Target, the ferric uptake regulation protein from Actinomycetes: MEKPRRNTRQRQAVIEAMSEATEFRSAQKIHADMVAAGESIGLATVYRNLRSLAEEGYIDTLMAPDGESLYRACGHESHHHHIVCRRCLSSIEIHESDLESILQALVKKHGFSDVEHSIEIFGLCPQCQAEEGK

Starting minibinder: PPFNLYAYFDEEDRDVADRALRIARRYLGPDEAGRFVYQVMVKFADRYGYNDREAFLRFVREKLPRYLRARAQ

The two are predicted to dock like this:
Amino acid sequence: MEKPRRNTRQRQAVIEAMSEATEFRSAQKIHADMVAAGESIGLATVYRNLRSLAEEGYIDTLMAPDGESLYRACGHESHHHHIVCRRCLSSIEIHESDLESILQALVKKHGFSDVEHSIEIFGLCPQCQAEEGK
Amino acid sequence: PPFNLYAYFDEEDRDVADRALRIARRYLGPDEAGRFVYQVMVKFADRYGYNDREAFLRFVREKLPRYLRARAQ
């Protein structure tokens, strides 16, 4: 039999939570933020809505090195590459005309067309480096 | 404080949470069973998305023997 209709109120709450920040967050962090803001929603429901929103193109996903999925609201026509701290998940945008120029030159040099790429850079931010030195 | 698995499942998912706990509780105390099921749910959802309850329960059954072997060492 067909599954029951999804709760559109909970879906809208997830959409609103995604719009509140531009940084990548885990589903667990998104859920915790939503609960702290007064939402009544289970983590399983957050995951389902994040998957659906990603499939519809409304949010970006990436896989962290430890296998954790991270999510953020998607911008259209944006060539956003990020450097993400593997410890605290803070991120910076790479303003990336130089990177894109290099990638395009490599693609042309080797004669490829219809190219797409995904580049995720992970490291340790200055804040977390300082904490490790202690 | 004791771990509350049900804090992470809405009412429509409580049956699957109960079923997963029943599997784990055969071998684990209540707090450890709850934490095990939570960890498996997060791994399942991160890897496969959380949109198939029976696939989740199969994943729980698959992970439990590995967990018990690691715990027994």

All structures and effects described here are computed predictions, and none has been checked by experiment.

## Variant 1: F9I/D10A

What does the loop edit pair F9I/D10A do to the starting binder, our first reference?

Result: A large predicted loss. Binder F9 rests on target A44, while D10 touches target I41 and hydrogen-bonds to Q10, T45 and the G42 backbone. The variant cannot be placed reliably. Alanine's inability to make those bonds may matter, but neither edit is isolated.

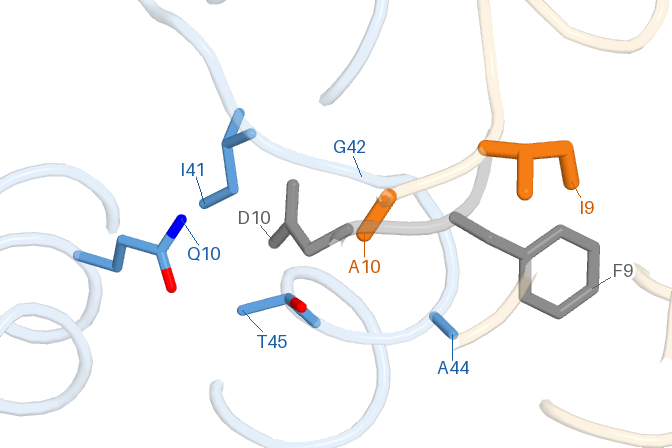
F9I/D10A, with old side chains in gray, new ones in orange, and target Q10, I41, G42, A44 and T45 in blue. Only one of the repeated predictions is pictured each time, with dashes for its possible hydrogen bonds; a bond that most other predictions lack is treated as absent in the text.

## Variant 2: M41L

How does M41L in helix 2 fare?

Result: Predicted binding is greatly reduced. Binder M41 lies against target L43, and with leucine no dependable complex emerges. A branched side chain may fit these particular surroundings less easily than flexible methionine.

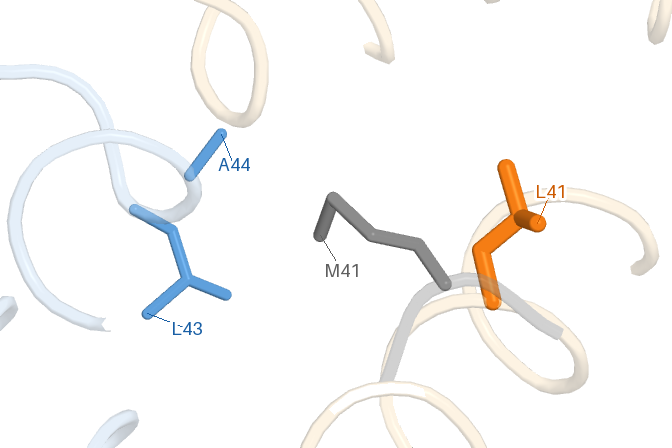
M41L, overlaid on the reference pose, near target L43 and A44.

## Variant 3: Y38M/Y50F

What happens with Y38M/Y50F, in helix 2 and the following loop?

Result: Predicted affinity falls sharply. Binder Y38 hydrogen-bonds to target Q28 and touches L43, while binder Y50 meets target A44. Both hydroxyls disappear, but the variant's placement is uncertain and neither edit can be singled out.

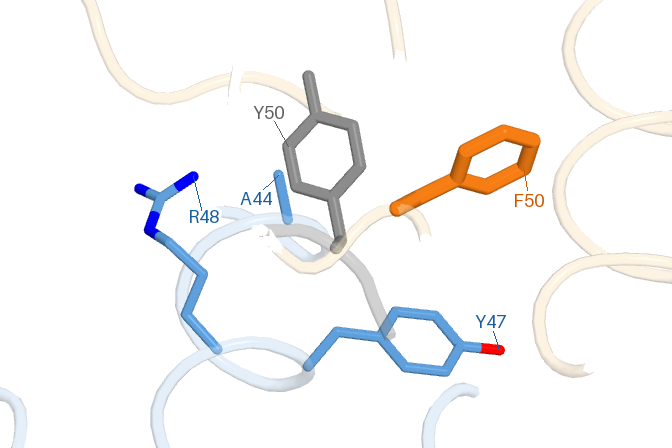
Y50F, overlaid on the reference pose, near target A44, Y47 and R48.

## Variant 4: A45L

What follows from enlarging a helix 2 side chain with A45L?

Result: A predicted gain, making this the reference. Alanine touches only target Y47, whereas leucine also reaches L43 and A44. The added nonpolar contact may outweigh losses elsewhere, including binder D10's hydrogen bond to target Q10.

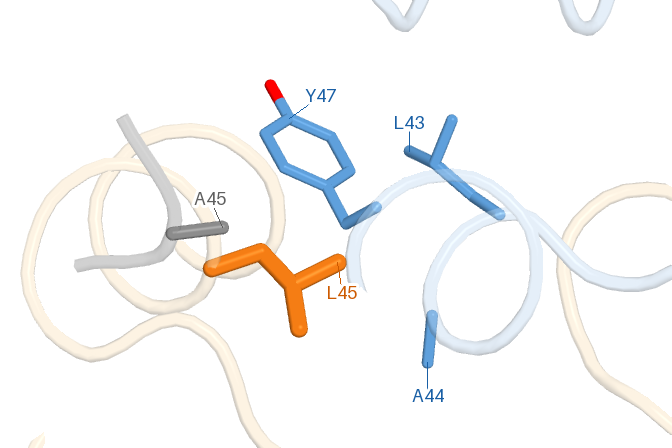
A45L beside target L43, A44 and Y47.

## Variant 5: E12N/L45G

How does E12N/L45G, removing a loop charge and a helix side chain, compare?

Result: Predicted binding is greatly improved, and both edits carry forward. Binder N12 gives up a salt bridge to target R6, and G45 only grazes target Y47 and Y71. However, binder Y8 regains target L43, and D10 regains target Q10 and I41. Less bulk at position 45 may let that loop settle better, though the edits are not separated here.

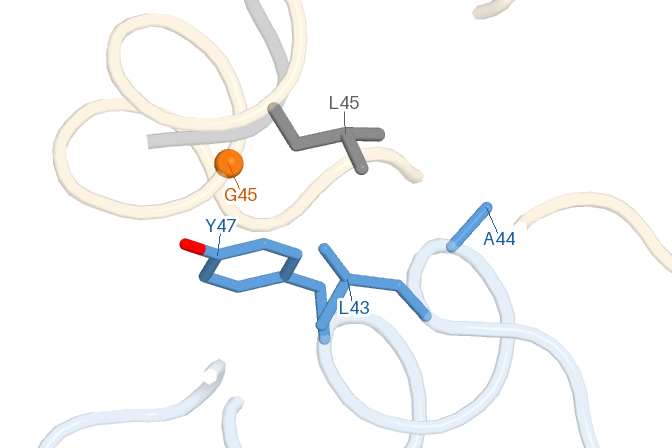
L45G beside target L43, A44 and Y47.

## Variant 6: N12E/M41L

What does N12E/M41L do in this background?

Result: The pair is predicted to strengthen binding and becomes the reference. Binder E12 only brushes target R6 and N7, while L41 keeps methionine's contacts with target L43 and A44. Binder Y38 also picks up target L43. This sequence differs from variant 2 only by glycine at position 45, which suggests that G45 helps accommodate L41.

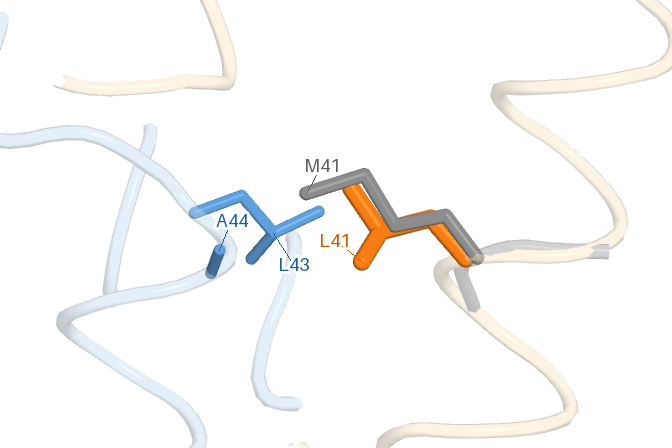
M41L beside target L43 and A44.

## Variant 7: G49Q

What if G49Q adds a side chain to the loop after helix 2?

Result: Predicted affinity falls steeply. Binder G49 forms a backbone-to-backbone hydrogen bond with target R48. Glutamine leans on target R51 instead, and binder Y38 loses target L43. Glycine probably permits a loop shape that glutamine disfavors.

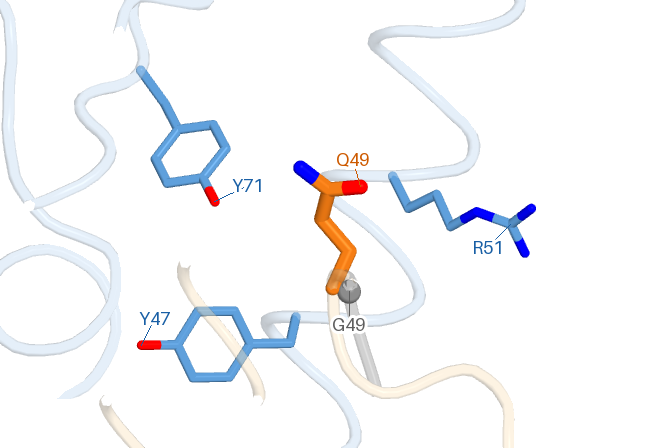
G49Q with target Y47, R51 and Y71.

## Variant 8: Y50F

How does the loop edit Y50F fare alone?

Result: Predicted affinity rises, and F50 joins the reference. The ring still lies against target A44 and R48, and its backbone now hydrogen-bonds to R48. Binder D46 gains a hydrogen bond to target Y71, as does the binder R47 backbone to target R51. Dropping the hydroxyl may let this segment seat better.

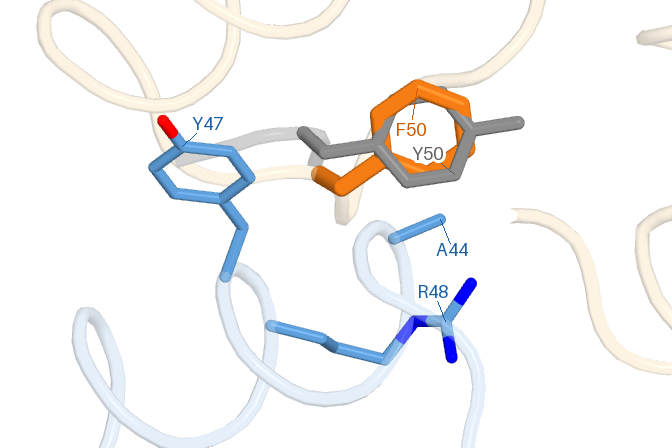
Y50F with target A44, Y47 and R48.

## Variant 9: Y8V

What comes of shrinking a loop residue with Y8V?

Result: Predicted binding is reduced. Valine keeps the backbone hydrogen bonds to target L43 and A44 and still touches L43. It no longer reaches target H31, so the ring's longer reach appears useful.

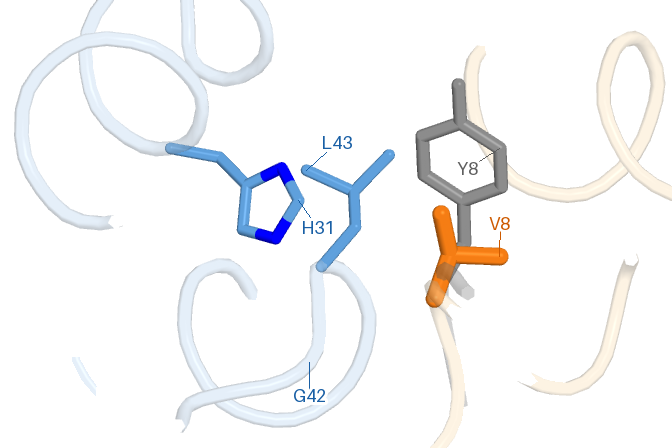
Y8V near target H31, G42 and L43.

## Variant 10: D46Y/Y48M

How does helix 2 respond to D46Y/Y48M?

Result: The predicted loss is large. Binder D46 hydrogen-bonds to target Y47, S69 and Y71, whereas tyrosine simply rests against G67 and E68. Binder M48 gains a backbone bond to target R51 as binder R47 loses one. The missing aspartate network is a plausible cause, though not isolated.

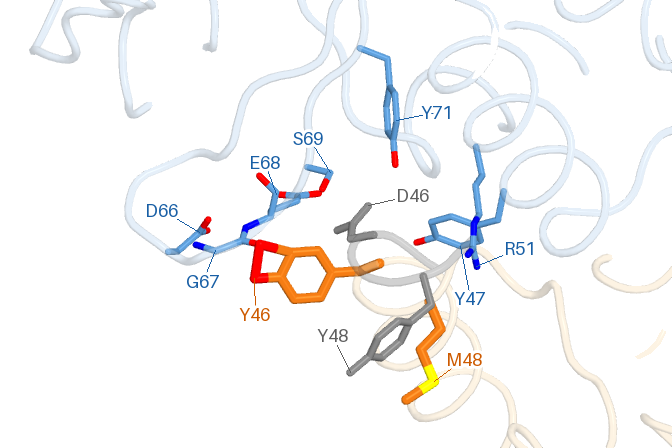
D46Y/Y48M among target Y47, R51, G67, E68, S69 and Y71.

## Variant 11: F9Y/D46F

What about F9Y/D46F, adding a loop hydroxyl and a helix ring?

Result: The pair is predicted to weaken binding greatly, and no reliable arrangement is found. Phenylalanine cannot reproduce binder D46's side-chain hydrogen bonds, but the hydroxyl at binder position 9, near target A44, may also contribute.

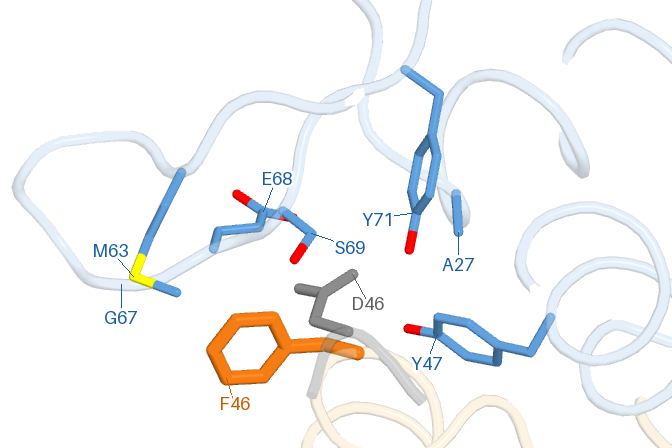
D46F among target Y47, E68, S69 and Y71.

## Variant 12: D46Q/N51D

What is the effect of D46Q/N51D, moving a negative charge from helix 2 into the next loop?

Result: Predicted affinity falls a long way. Binder Q46 touches target Y47 and S69 but makes none of aspartate's hydrogen bonds. Binder position 51 hardly meets the target before or after, so D46Q is the likelier cause.

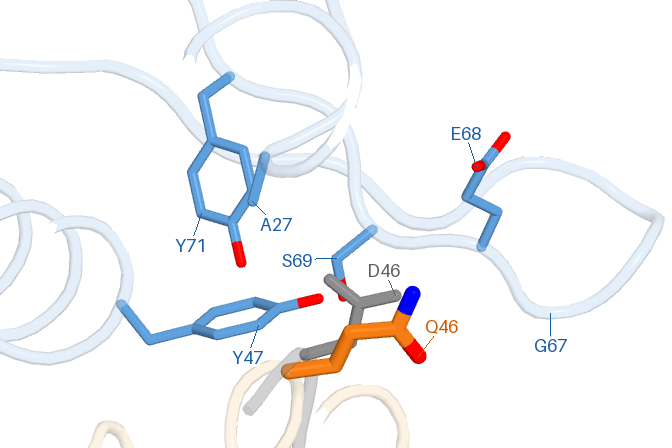
D46Q near target Y47, S69 and Y71.

## Variant 13: E11K/L41Q

How does E11K/L41Q, reversing a loop charge and making helix 2 more polar, fare?

Result: A predicted loss. Binder Q41 keeps target L43 but loses A44, and an amide may suit this nonpolar patch poorly. Binder K11 loses a faint contact with target R6, and binder E12 loses a salt bridge to target R48. Either edit could be responsible.

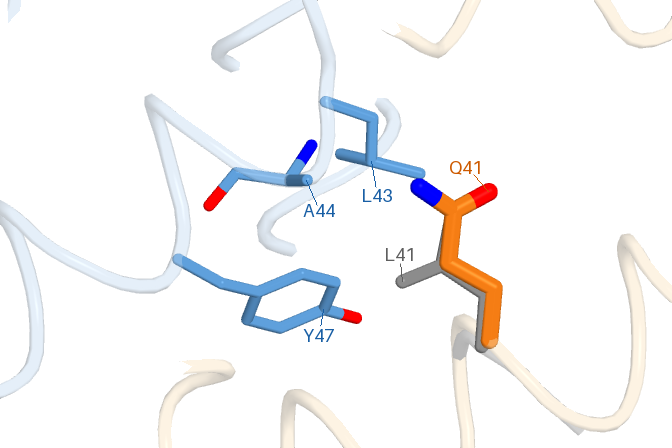
L41Q beside target L43, A44 and Y47.

## Variant 14: L41K/V42L

What do the neighboring helix edits L41K/V42L do?

Result: Predicted binding is severely reduced, with no trustworthy placement. In the reference, binder L41 covers target L43 and A44, while binder V42 touches target Q28 and bonds through its backbone to Y47. Charge on a nonpolar patch or crowding at position 42 could explain the loss.

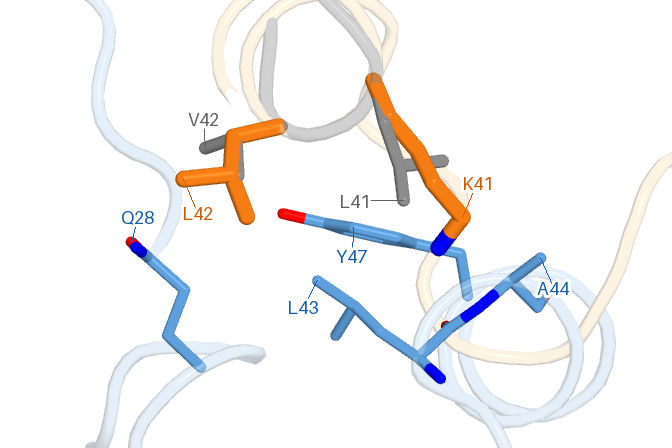
L41K/V42L, overlaid on the reference pose, near target Q28, L43, A44 and Y47.

## Variant 15: D13Y

What happens when D13Y replaces a loop acid with a ring?

Result: This edit brings a large predicted loss. Binder D13 forms a salt bridge with target R48, which neutral tyrosine cannot replace. That pairing probably matters, although the variant's geometry is too uncertain to inspect.

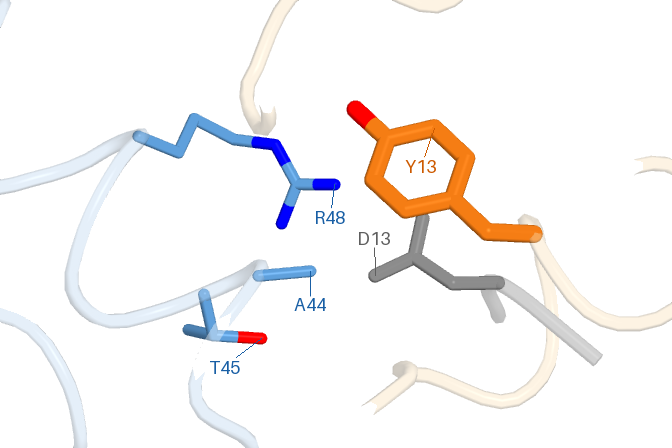
D13Y, overlaid on the reference pose, near target A44, T45 and R48.

## Variant 16: Y38P

How does helix 2 take Y38P?

Result: Proline is predicted to weaken binding. It loses tyrosine's hydrogen bond to target Q28 and contact with L43, and may strain the helix. Binder Y8 also leaves target H31. New backbone bonds from binder A7 to target H31 and L43 apparently do not compensate.

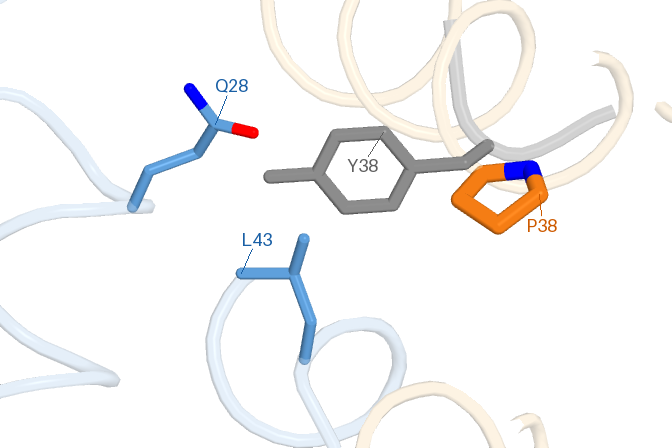
Y38P with target Q28 and L43.

## Variant 17: V42W/D46S

What does V42W/D46S, enlarging one helix residue and shrinking another, produce?

Result: Predicted affinity falls sharply. Binder W42 retains valine's contacts. Binder S46 still bonds to target Y47 and, through its backbone, S69, but loses Y71. Binder Y38 also parts from target Q28 and L43. Both tryptophan's bulk and the thinner hydrogen-bond network may contribute.

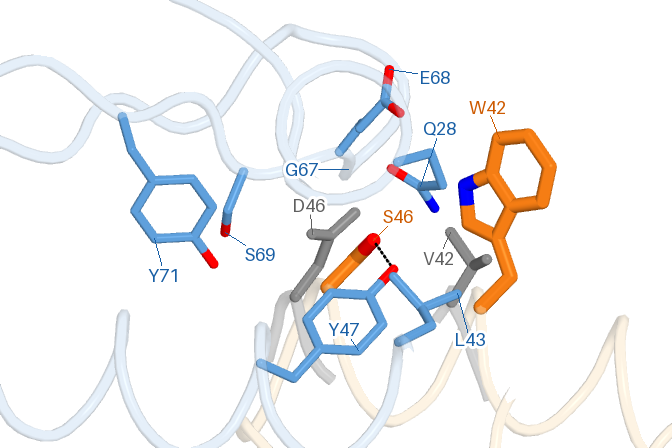
V42W/D46S among target Q28, L43, Y47, S69 and Y71.

## Variant 18: E12P

What follows from the loop edit E12P?

Result: Predicted binding is essentially unchanged, so the reference stays. Proline loses binder E12's salt bridges to target R6 and R48, while the binder Y48 backbone gains a bond to target R51. The bridges may add little, or the new bond may offset them.

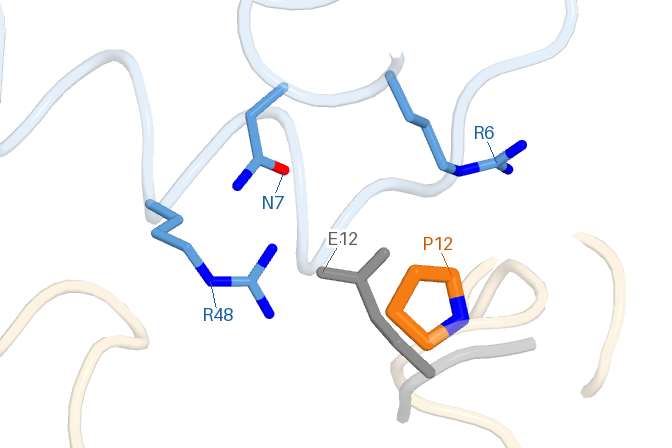
E12P near target R6, N7 and R48.

## What this target wants

The best design overall is variant 8, carrying M41L/A45G/Y50F, with a large predicted gain over the start: PPFNLYAYFDEEDRDVADRALRIARRYLGPDEAGRFVYQVLVKFGDRYGFNDREAFLRFVREKLPRYLRARAQ

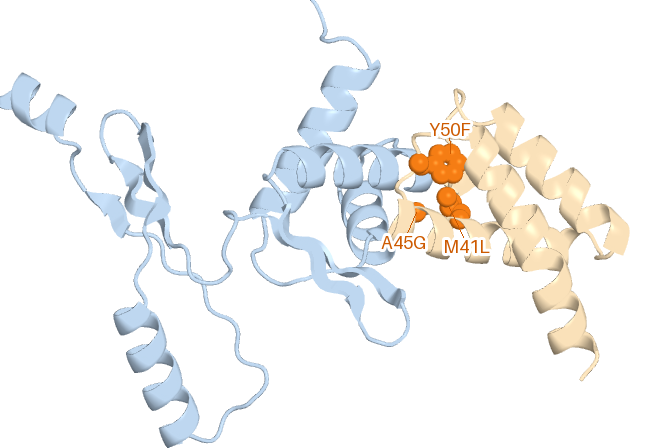
The whole final complex, with the target in pale blue, the binder in pale orange and side chains that differ from the start as orange spheres.

In the binder's early loop, the predictions favor an aromatic Y8 reaching target H31 and L43, and an acidic D13 facing target R48. They also support keeping binder F9 against target A44 and binder D10 bonded to target R6, Q10 and T45, though these positions change only in paired edits. Binder E12 appears replaceable.

Along helix 2 and the next loop, the predictions favor binder Y38 against target Q28 and L43, and nonpolar L41, accompanied by G45, over target L43 and A44. Binder D46 supplies a short acid that bonds to target Y47, S69 and Y71. Every variant replacing it shows a large predicted loss, although each carries a second edit. Flexible G49 and a hydroxyl-free ring at binder position 50 suit the surface around target A44 and R48.

The predictions argue against shrinking binder Y8, replacing D13 with a neutral ring, putting proline at 38 or enlarging G49. More tentatively, they disfavor polar or charged side chains at binder position 41 and extra bulk at 42.